Reading a minibinder interface on proline reductase

The binder covers a surface of proline reductase from Bacillota where glycine-rich loops, carrying a few charged side chains, lie beside a largely nonpolar helical patch.

Target sequence: MKVVLLFDQTQAGLGGKENPMLPLGGKNMGIGAYNMLEPFLKKQDASVIATLYCGDGFYLENKEDVTKKIAGMVKKMSPDVVIAAPSYNYEGYAKMCAEVGIFIEEKVNIPVVTAMSTECDSVISAYKDKITIVKMPKKGGTGLTDSLDHICQLAGLKARNDNLEEFKNSFCY

The starting design is a 68-residue minibinder that presents two helices to this surface.

Starting sequence: SLRAKIAYAKEFYAEEQQDLREDLEAVKAHPASPSRDADAKLVKYKMAENRGGFEYRLGELERALAAQ

Predicted structure:
């Protein structure tokens, strides 16, 4: 299956909290957090065809433009699924993932996976009924590696249009 | 200024690295298991990625400063 990754500056390996205004960009390969996802993507026979990235601050200041541009690029590339994860406790990135992900699913009709921890409660509360959100452990908690596997399992399920009910009951908000 | 951005990047790198160090210690405090060991390895990977991202950003800022 073909995968597009959607990252902020941190997951892309292009800085952190000090680089929130990283402009929208992309690479035709996996970068950054791809390295942590790769073993689990391999289990799903998934190939990453691109990584799209945008600073979480840049997104917040340019939401409409960034959302439309990401959706346009996703439509053109026609992946089987977009992985807008892992957000962990990074609320700004979690918000971008949920909001852009909803737009992609509604306007481009390509499935999107999001994942975050309970530290992102405001995003979870706002969006869990509009897009599937995989549970990730709180900082210092157990199950961190399992949550990356769950992200890639959900990507596989959504790409195949498989029934999600059991997975969502077990691993999603 | 570019010098201020460099100082800020160094400060945030140190804070993030210490935060990840604390996460690693919290994970290692759980009972021994293959799952705990996998989680600890992943936190170490996050620390390495944080260093790589910081070095990338620092390089950009230092090149920009040298070009002034």
């Amino acid at each position: 299956m073909k995968v597009v990754l959607l990252f902020d500056q941190t997951q892309a390996g292009l800085g952190g909290k000090e680089n929130p205004m990283l402009p929208l960009g992309g690479k035709n390969m996996g970068i950054g957090a791809y390295n942590m996802l790769e073993p689990f993507l391999k289990k799903q026979d998934a190939s990453v065809i691109a990584t799209l990235y945008c600073g979480d601050g840049f997104y917040l200041e340019n939401k409409e433009d960034v959302t439309k541009k990401i959706a346009g690029m996703v439509k053109k590339m026609s992946p089987d699924v977009v992985i807008a994860a892992p957000s962990y406790n990074y609320e700004g990135y979690a918000k971008m993932c949920a909001e852009v992900g909803i737009f992609i699913e509604e306007k481009v009709n390509i499935p999107v996976v999001t994942a975050m921890s309970t530290e992102c409660d405001s995003v979870i509360s706002a969006y869990k009924d509009k897009i599937t959100i995989v549970k990730m452990p709180k900082k210092g908690g157990t199950g961190l590696t399992d949550s990356l596997d769950h992200i890639c399992q959900l990507a596989g399920l959504k790409a195949r249009n498989d029934n999600l009910e059991e997975f969502k009951n077990s691993f999603c908000y | 200024s570019l010098r201020a951005k460099i100082a800020y990047a160094k400060e945030f790198y140190a804070e993030e690295q210490q935060d990840l160090r604390e996460d690693l210690e919290a994970v290692k405090a759980h009972p021994a298991s293959p799952s705990r060991d996998a989680d600890a390895k992943l936190v170490k990977y996050k620390m390495a990625e944080n260093r790589g991202g910081f070095e990338y950003r620092l390089g950009e800022l230092e090149r920009a400063l040298a070009a002034q």

All structures and binding outcomes here are computed, and none is measured in an experiment. Each candidate is built on the working design, the best so far, and compared with it. Target residues are always identified as such; the rest belong to the binder.

1. The H30R candidate has predicted binding on par with the starting design. In the loop between the helices, H30 rests against target T142. Arginine keeps that contact and hydrogen bonds to the target G141 backbone, but D39 loses its bonds to the backbone of target G143 and L144. Gain and loss may cancel, and H30 stays.

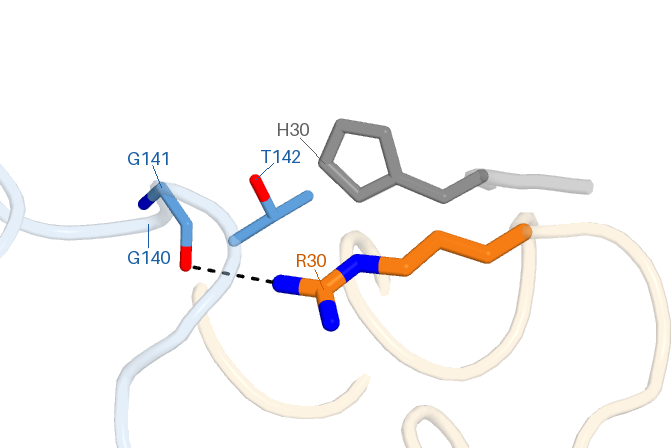
H30R beside target G140, G141 and T142, with the old side chain gray, the new one orange and target residues blue. These views use one predicted model apiece and draw its polar contacts as dashes; the description keeps to bonds found in a majority of the models.

2. Against the working design, Y56W ties on predicted affinity. Either ring at this helix 2 position leans on target L14, so the larger tryptophan apparently offers little that tyrosine does not. Y56 remains.

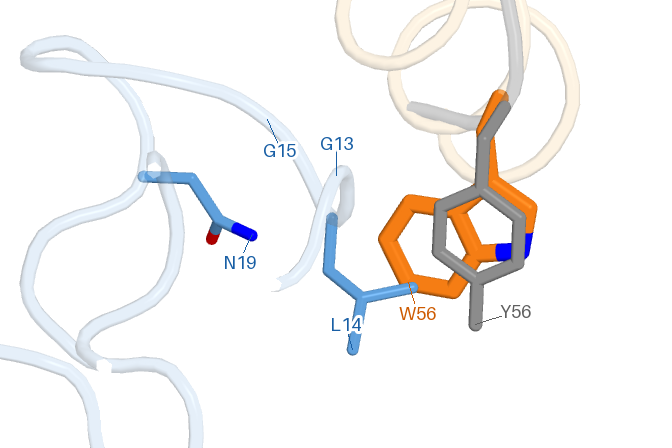
Y56W near target L14, G15 and N19.

3. Together, Y8F and D39S are expected to weaken binding. On helix 1, Y8 lies against target E18, which phenylalanine only grazes. On helix 2, D39 hydrogen bonds to the backbone of target G143, L144 and T145, and to that threonine's side chain. Serine loses the bonds to target T145, and the salt bridge from D23 to target K139 also goes. Either mutation could be responsible, and neither is kept.

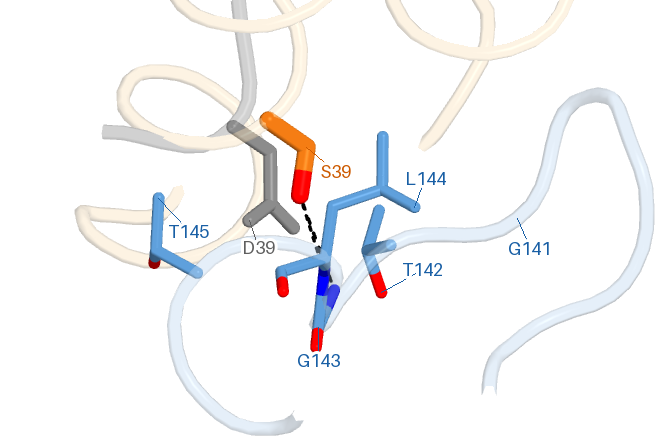
D39S alongside target G141 through T145.

4. With F12V, modelled recognition of the target improves. Valine on helix 1 touches target K17 and E18 as phenylalanine does. Nearby, E16 gains a hydrogen bond to the target K17 backbone, despite approaching the like charge of target E18. A smaller side chain may let the helix settle against this loop. F12V enters the working design.

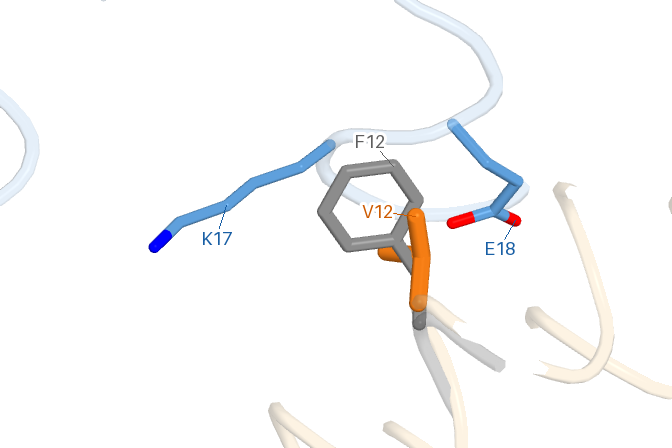
F12V with target K17 and E18.

5. With L42F in place, predicted binding stays level. L42, on helix 2, nestles among target M36, L144, T145 and L148. Phenylalanine also reaches target F40, but the extra nonpolar contact brings no evident benefit, so leucine stays.

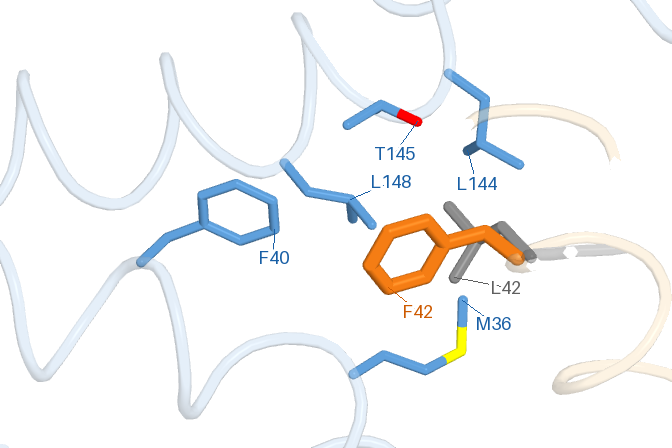
L42F among target M36, F40, L144, T145 and L148.

6. The L42A mutation seems to do nothing to computed binding. Alanine only brushes the patch that leucine covers, and the contacts do not explain why this costs so little. L42 is retained.

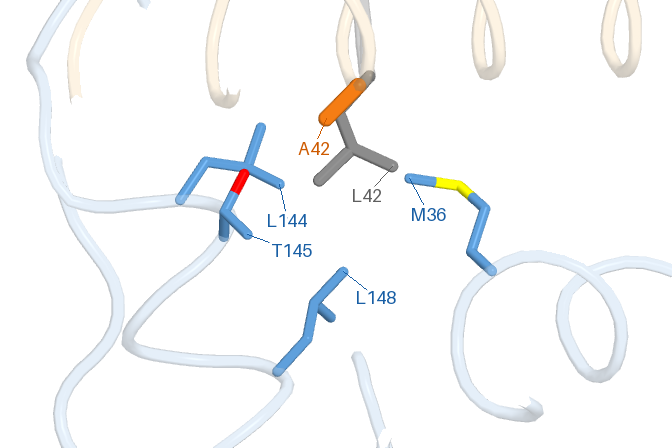
L42A facing target M36, L144, T145 and L148.

7. The candidate pairing A9K with L42Q is predicted to bind far more weakly than the working design. On helix 1, A9 sits against target E18. Lysine adds a hydrogen bond to that residue's backbone, while Y8 loses target E18 and Y56 loses target L14. Glutamine brings a polar amide to the nonpolar patch and gives up target T145 and L148. The effects cannot be separated, and both mutations are dropped.

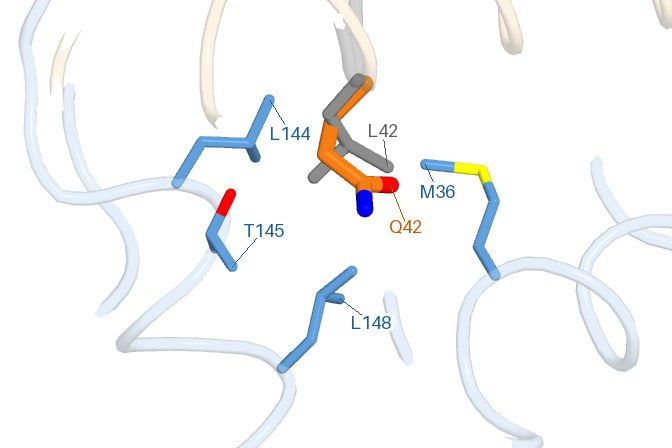
L42Q with target M36, L144, T145 and L148.

8. Against the working design, E16P loses heavily on predicted affinity. Proline still touches target K17 but lacks glutamate's hydrogen bond to its backbone. E15 gains a salt bridge to target K17, while D23 loses its own to target K139. Having no backbone NH, proline probably also distorts helix 1. E16 stays.

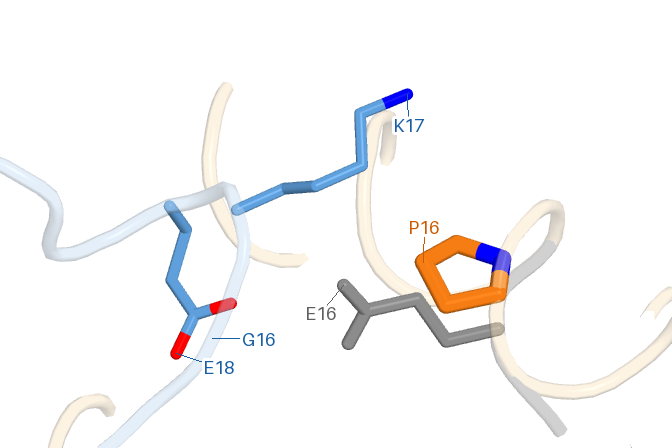
E16P beside target G16, K17 and E18.

9. There is reason to expect that A26S with D39M makes binding much weaker. On helix 1, A26 meets target G140, which serine hardly reaches. Methionine keeps contact with target L144 but makes none of aspartate's hydrogen bonds. Losing that network is a plausible cause, though A26S may contribute. Neither is carried forward.

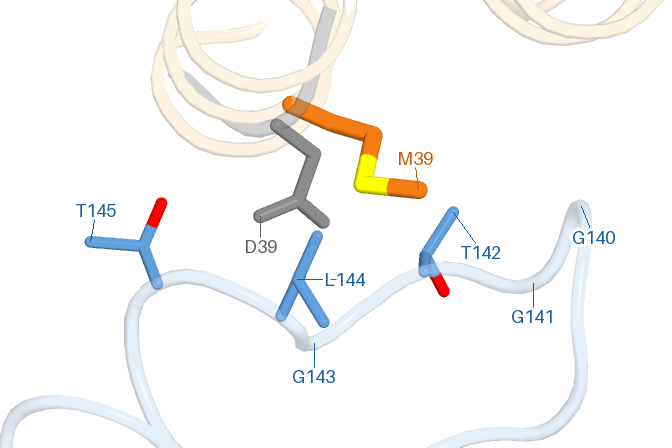
D39M alongside target G140 through T145.

10. In the candidate with E16H and Y56H, modelled recognition equals that of the working design. H16 trades glutamate's contacts with target K17 for a hydrogen bond to target Y90, and E15 forms a salt bridge with target K17, perhaps compensating. H56 lies against target L14 as tyrosine does. The working design is unchanged.

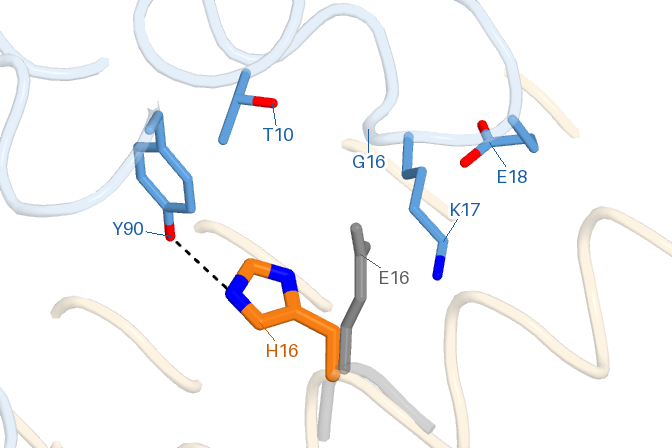
E16H near target K17, E18 and Y90.

11. With D23A in place, computed binding holds steady. Alanine removes a salt bridge from helix 1 to target K139 and scarcely reaches that loop. Surface salt bridges often contribute little because water competes for both charges, which may apply here. D23 remains.

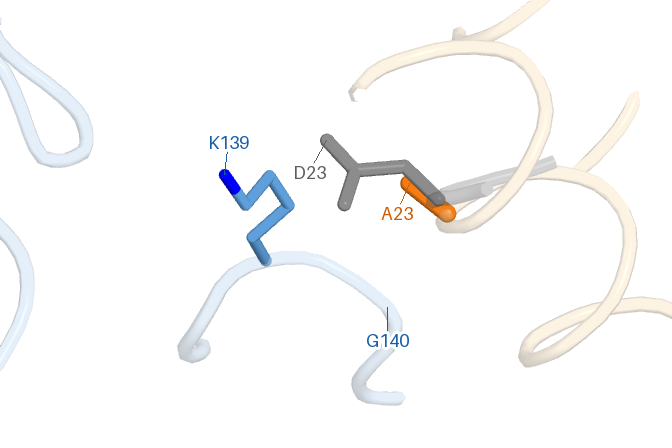
D23A facing target K139 and G140.

12. The A26K mutation seems to make no difference to predicted binding. Lysine touches target G140 as alanine does and finds no new partner, so its charged tip presumably stays in solvent. It is not adopted.

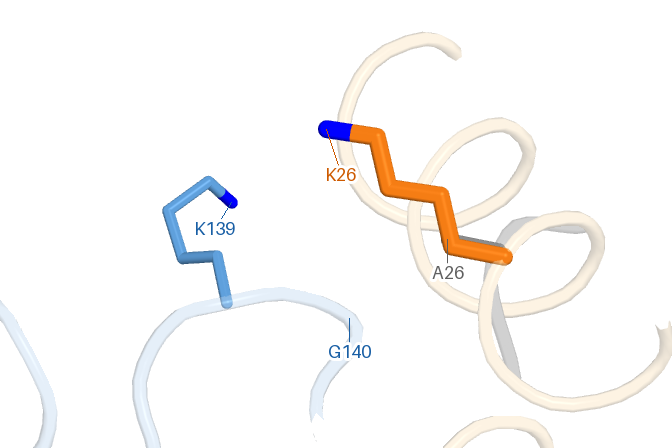
A26K beside target K139 and G140.

13. The A9R candidate has far weaker predicted binding than the working design. Where alanine simply touches target E18, arginine adds a salt bridge and a hydrogen bond to its backbone. Yet Y8 and Y56 lose their target contacts, just as in the candidate containing A9K. A long side chain here probably pushes neighboring surfaces apart, outweighing the favorable charge pair. A9 stays.

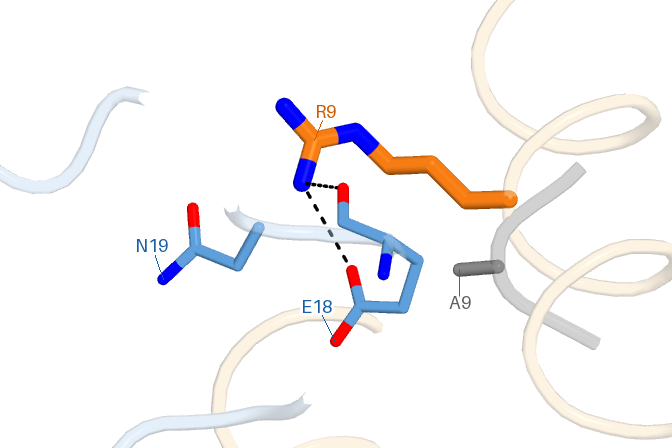
A9R with target E18 and N19.

14. Against the working design, D39Y with G53S loses by a wide margin on predicted affinity. Beforehand, D39 holds its hydrogen bond network, and G53 on helix 2 skims target G13, L14 and G15. The mutated binder cannot be placed reliably, so its contacts are unknown. Crowding at either site is conceivable, and both mutations are discarded.

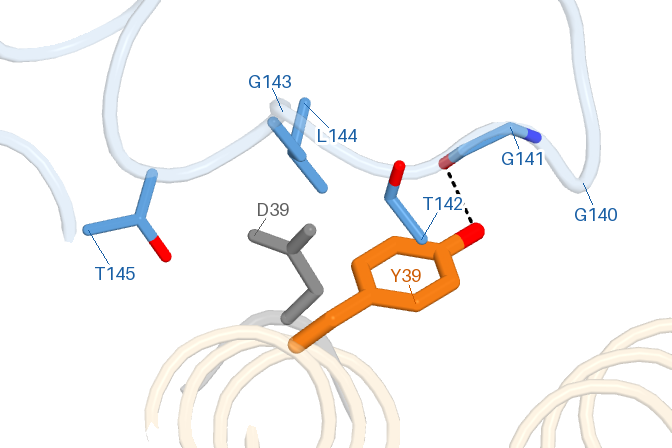
D39Y and target G140 through T145.

15. There is reason to expect that Y45Q makes binding stronger. On helix 2, tyrosine lies across target N35 and M36, whereas glutamine touches only the methionine. A flexible polar side chain may suit this spot better than a bulky ring, but no new contact explains the gain. Y45Q joins F12V in the working design.

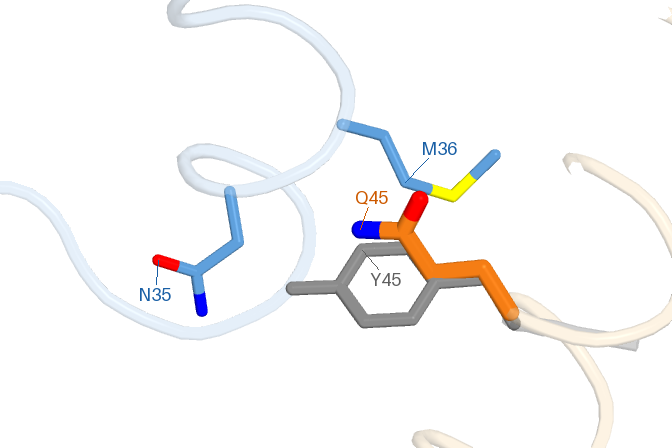
Y45Q beside target N35 and M36.

16. With K46M, modelled recognition matches that of the working design. Lysine on helix 2 contacts target M36 and Y88, and methionine does the same, suggesting that the positive charge is dispensable. Shifts elsewhere, including a hydrogen bond from E49 to target N35, bring no net gain. K46 is kept.

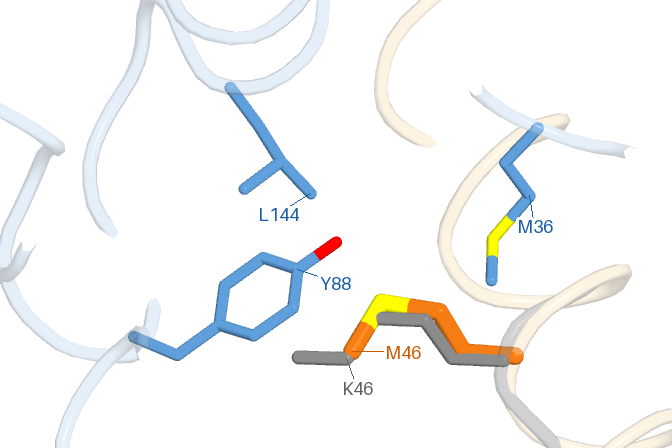
K46M near target M36, Y88 and L144.

17. With K46Q in place, predicted binding stays level. Glutamine retains target M36 but lets go of target Y88, so that aromatic contact appears to matter little. Lysine again remains.

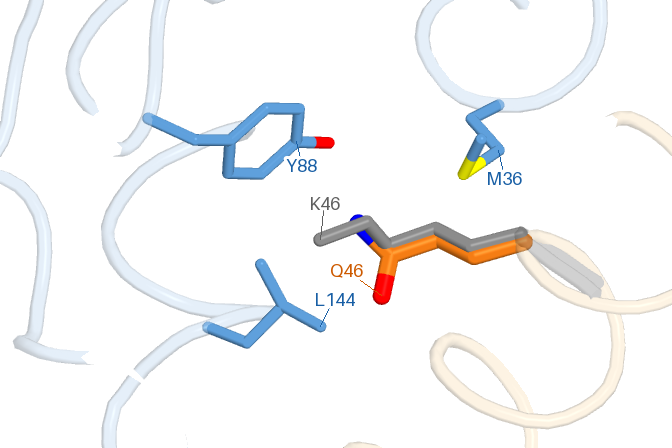
K46Q with target M36, Y88 and L144.

18. The combination of A26G and E49N seems to help predicted binding. On helix 2, E49 rests against target M36, while the shorter, neutral asparagine hydrogen bonds to target N35. Glycine largely gives up alanine's contact with target G140. Nearby, D23 exchanges its salt bridge with target K139 for a hydrogen bond to the target G140 backbone, and E22 pairs with that lysine. Either site could supply the gain, and both mutations are kept.

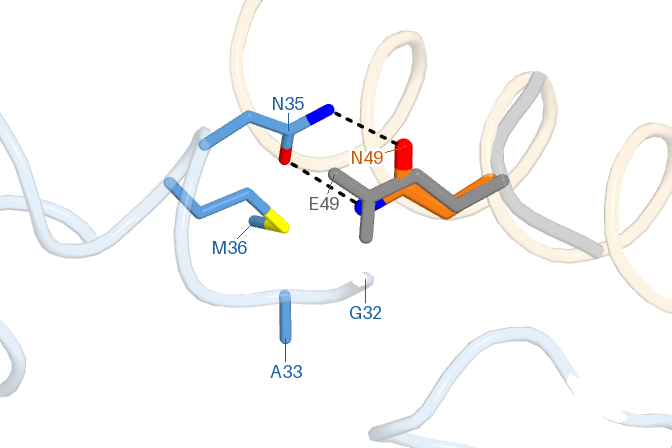
E49N facing target G32, A33, N35 and M36.

The best design overall carries F12V, A26G, Y45Q and E49N. It is predicted to bind far better than the start, with a confidently modelled interface.

Final sequence: SLRAKIAYAKEVYAEEQQDLREDLEGVKAHPASPSRDADAKLVKQKMANNRGGFEYRLGELERALAAQ

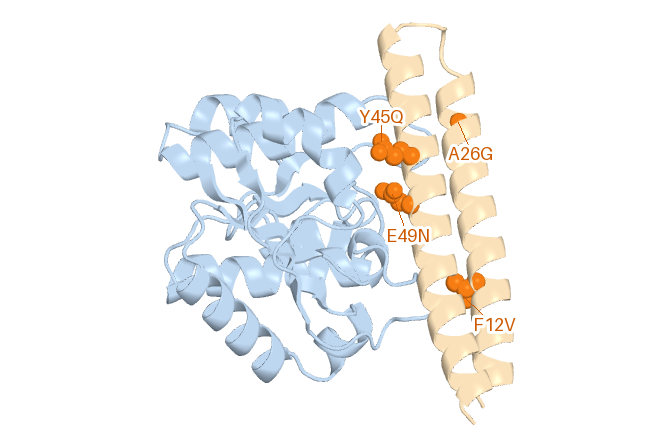
The final complex, with the target pale blue, the binder pale orange and side chains that differ from the start as orange spheres.

The predictions favor a binder that fits closely against this target's loops and hydrogen bonds to their backbone. D39 appears central, gripping target G143 through T145 where a helix begins, a natural site for a carboxylate. Every candidate replacing it fares worse, though each carries a second mutation. Opposite target K17 and E18, the preference is for compact side chains, A9 and V12, with a helix-compatible residue at 16. Acidic D19 and E22 pair with target K139.

Around target N35 and M36, the predictions favor glutamine over tyrosine at 45, and asparagine at 49 when accompanied by G26 at the target G140 loop. Position 42 accepts nonpolar side chains of quite different sizes, and positions 23, 30, 46 and 56 tolerate the replacements tried. The changes to avoid are long basic side chains at 9, proline at 16 and, less certainly, glutamine at 42, serine at 53 and loss of the aspartate at 39.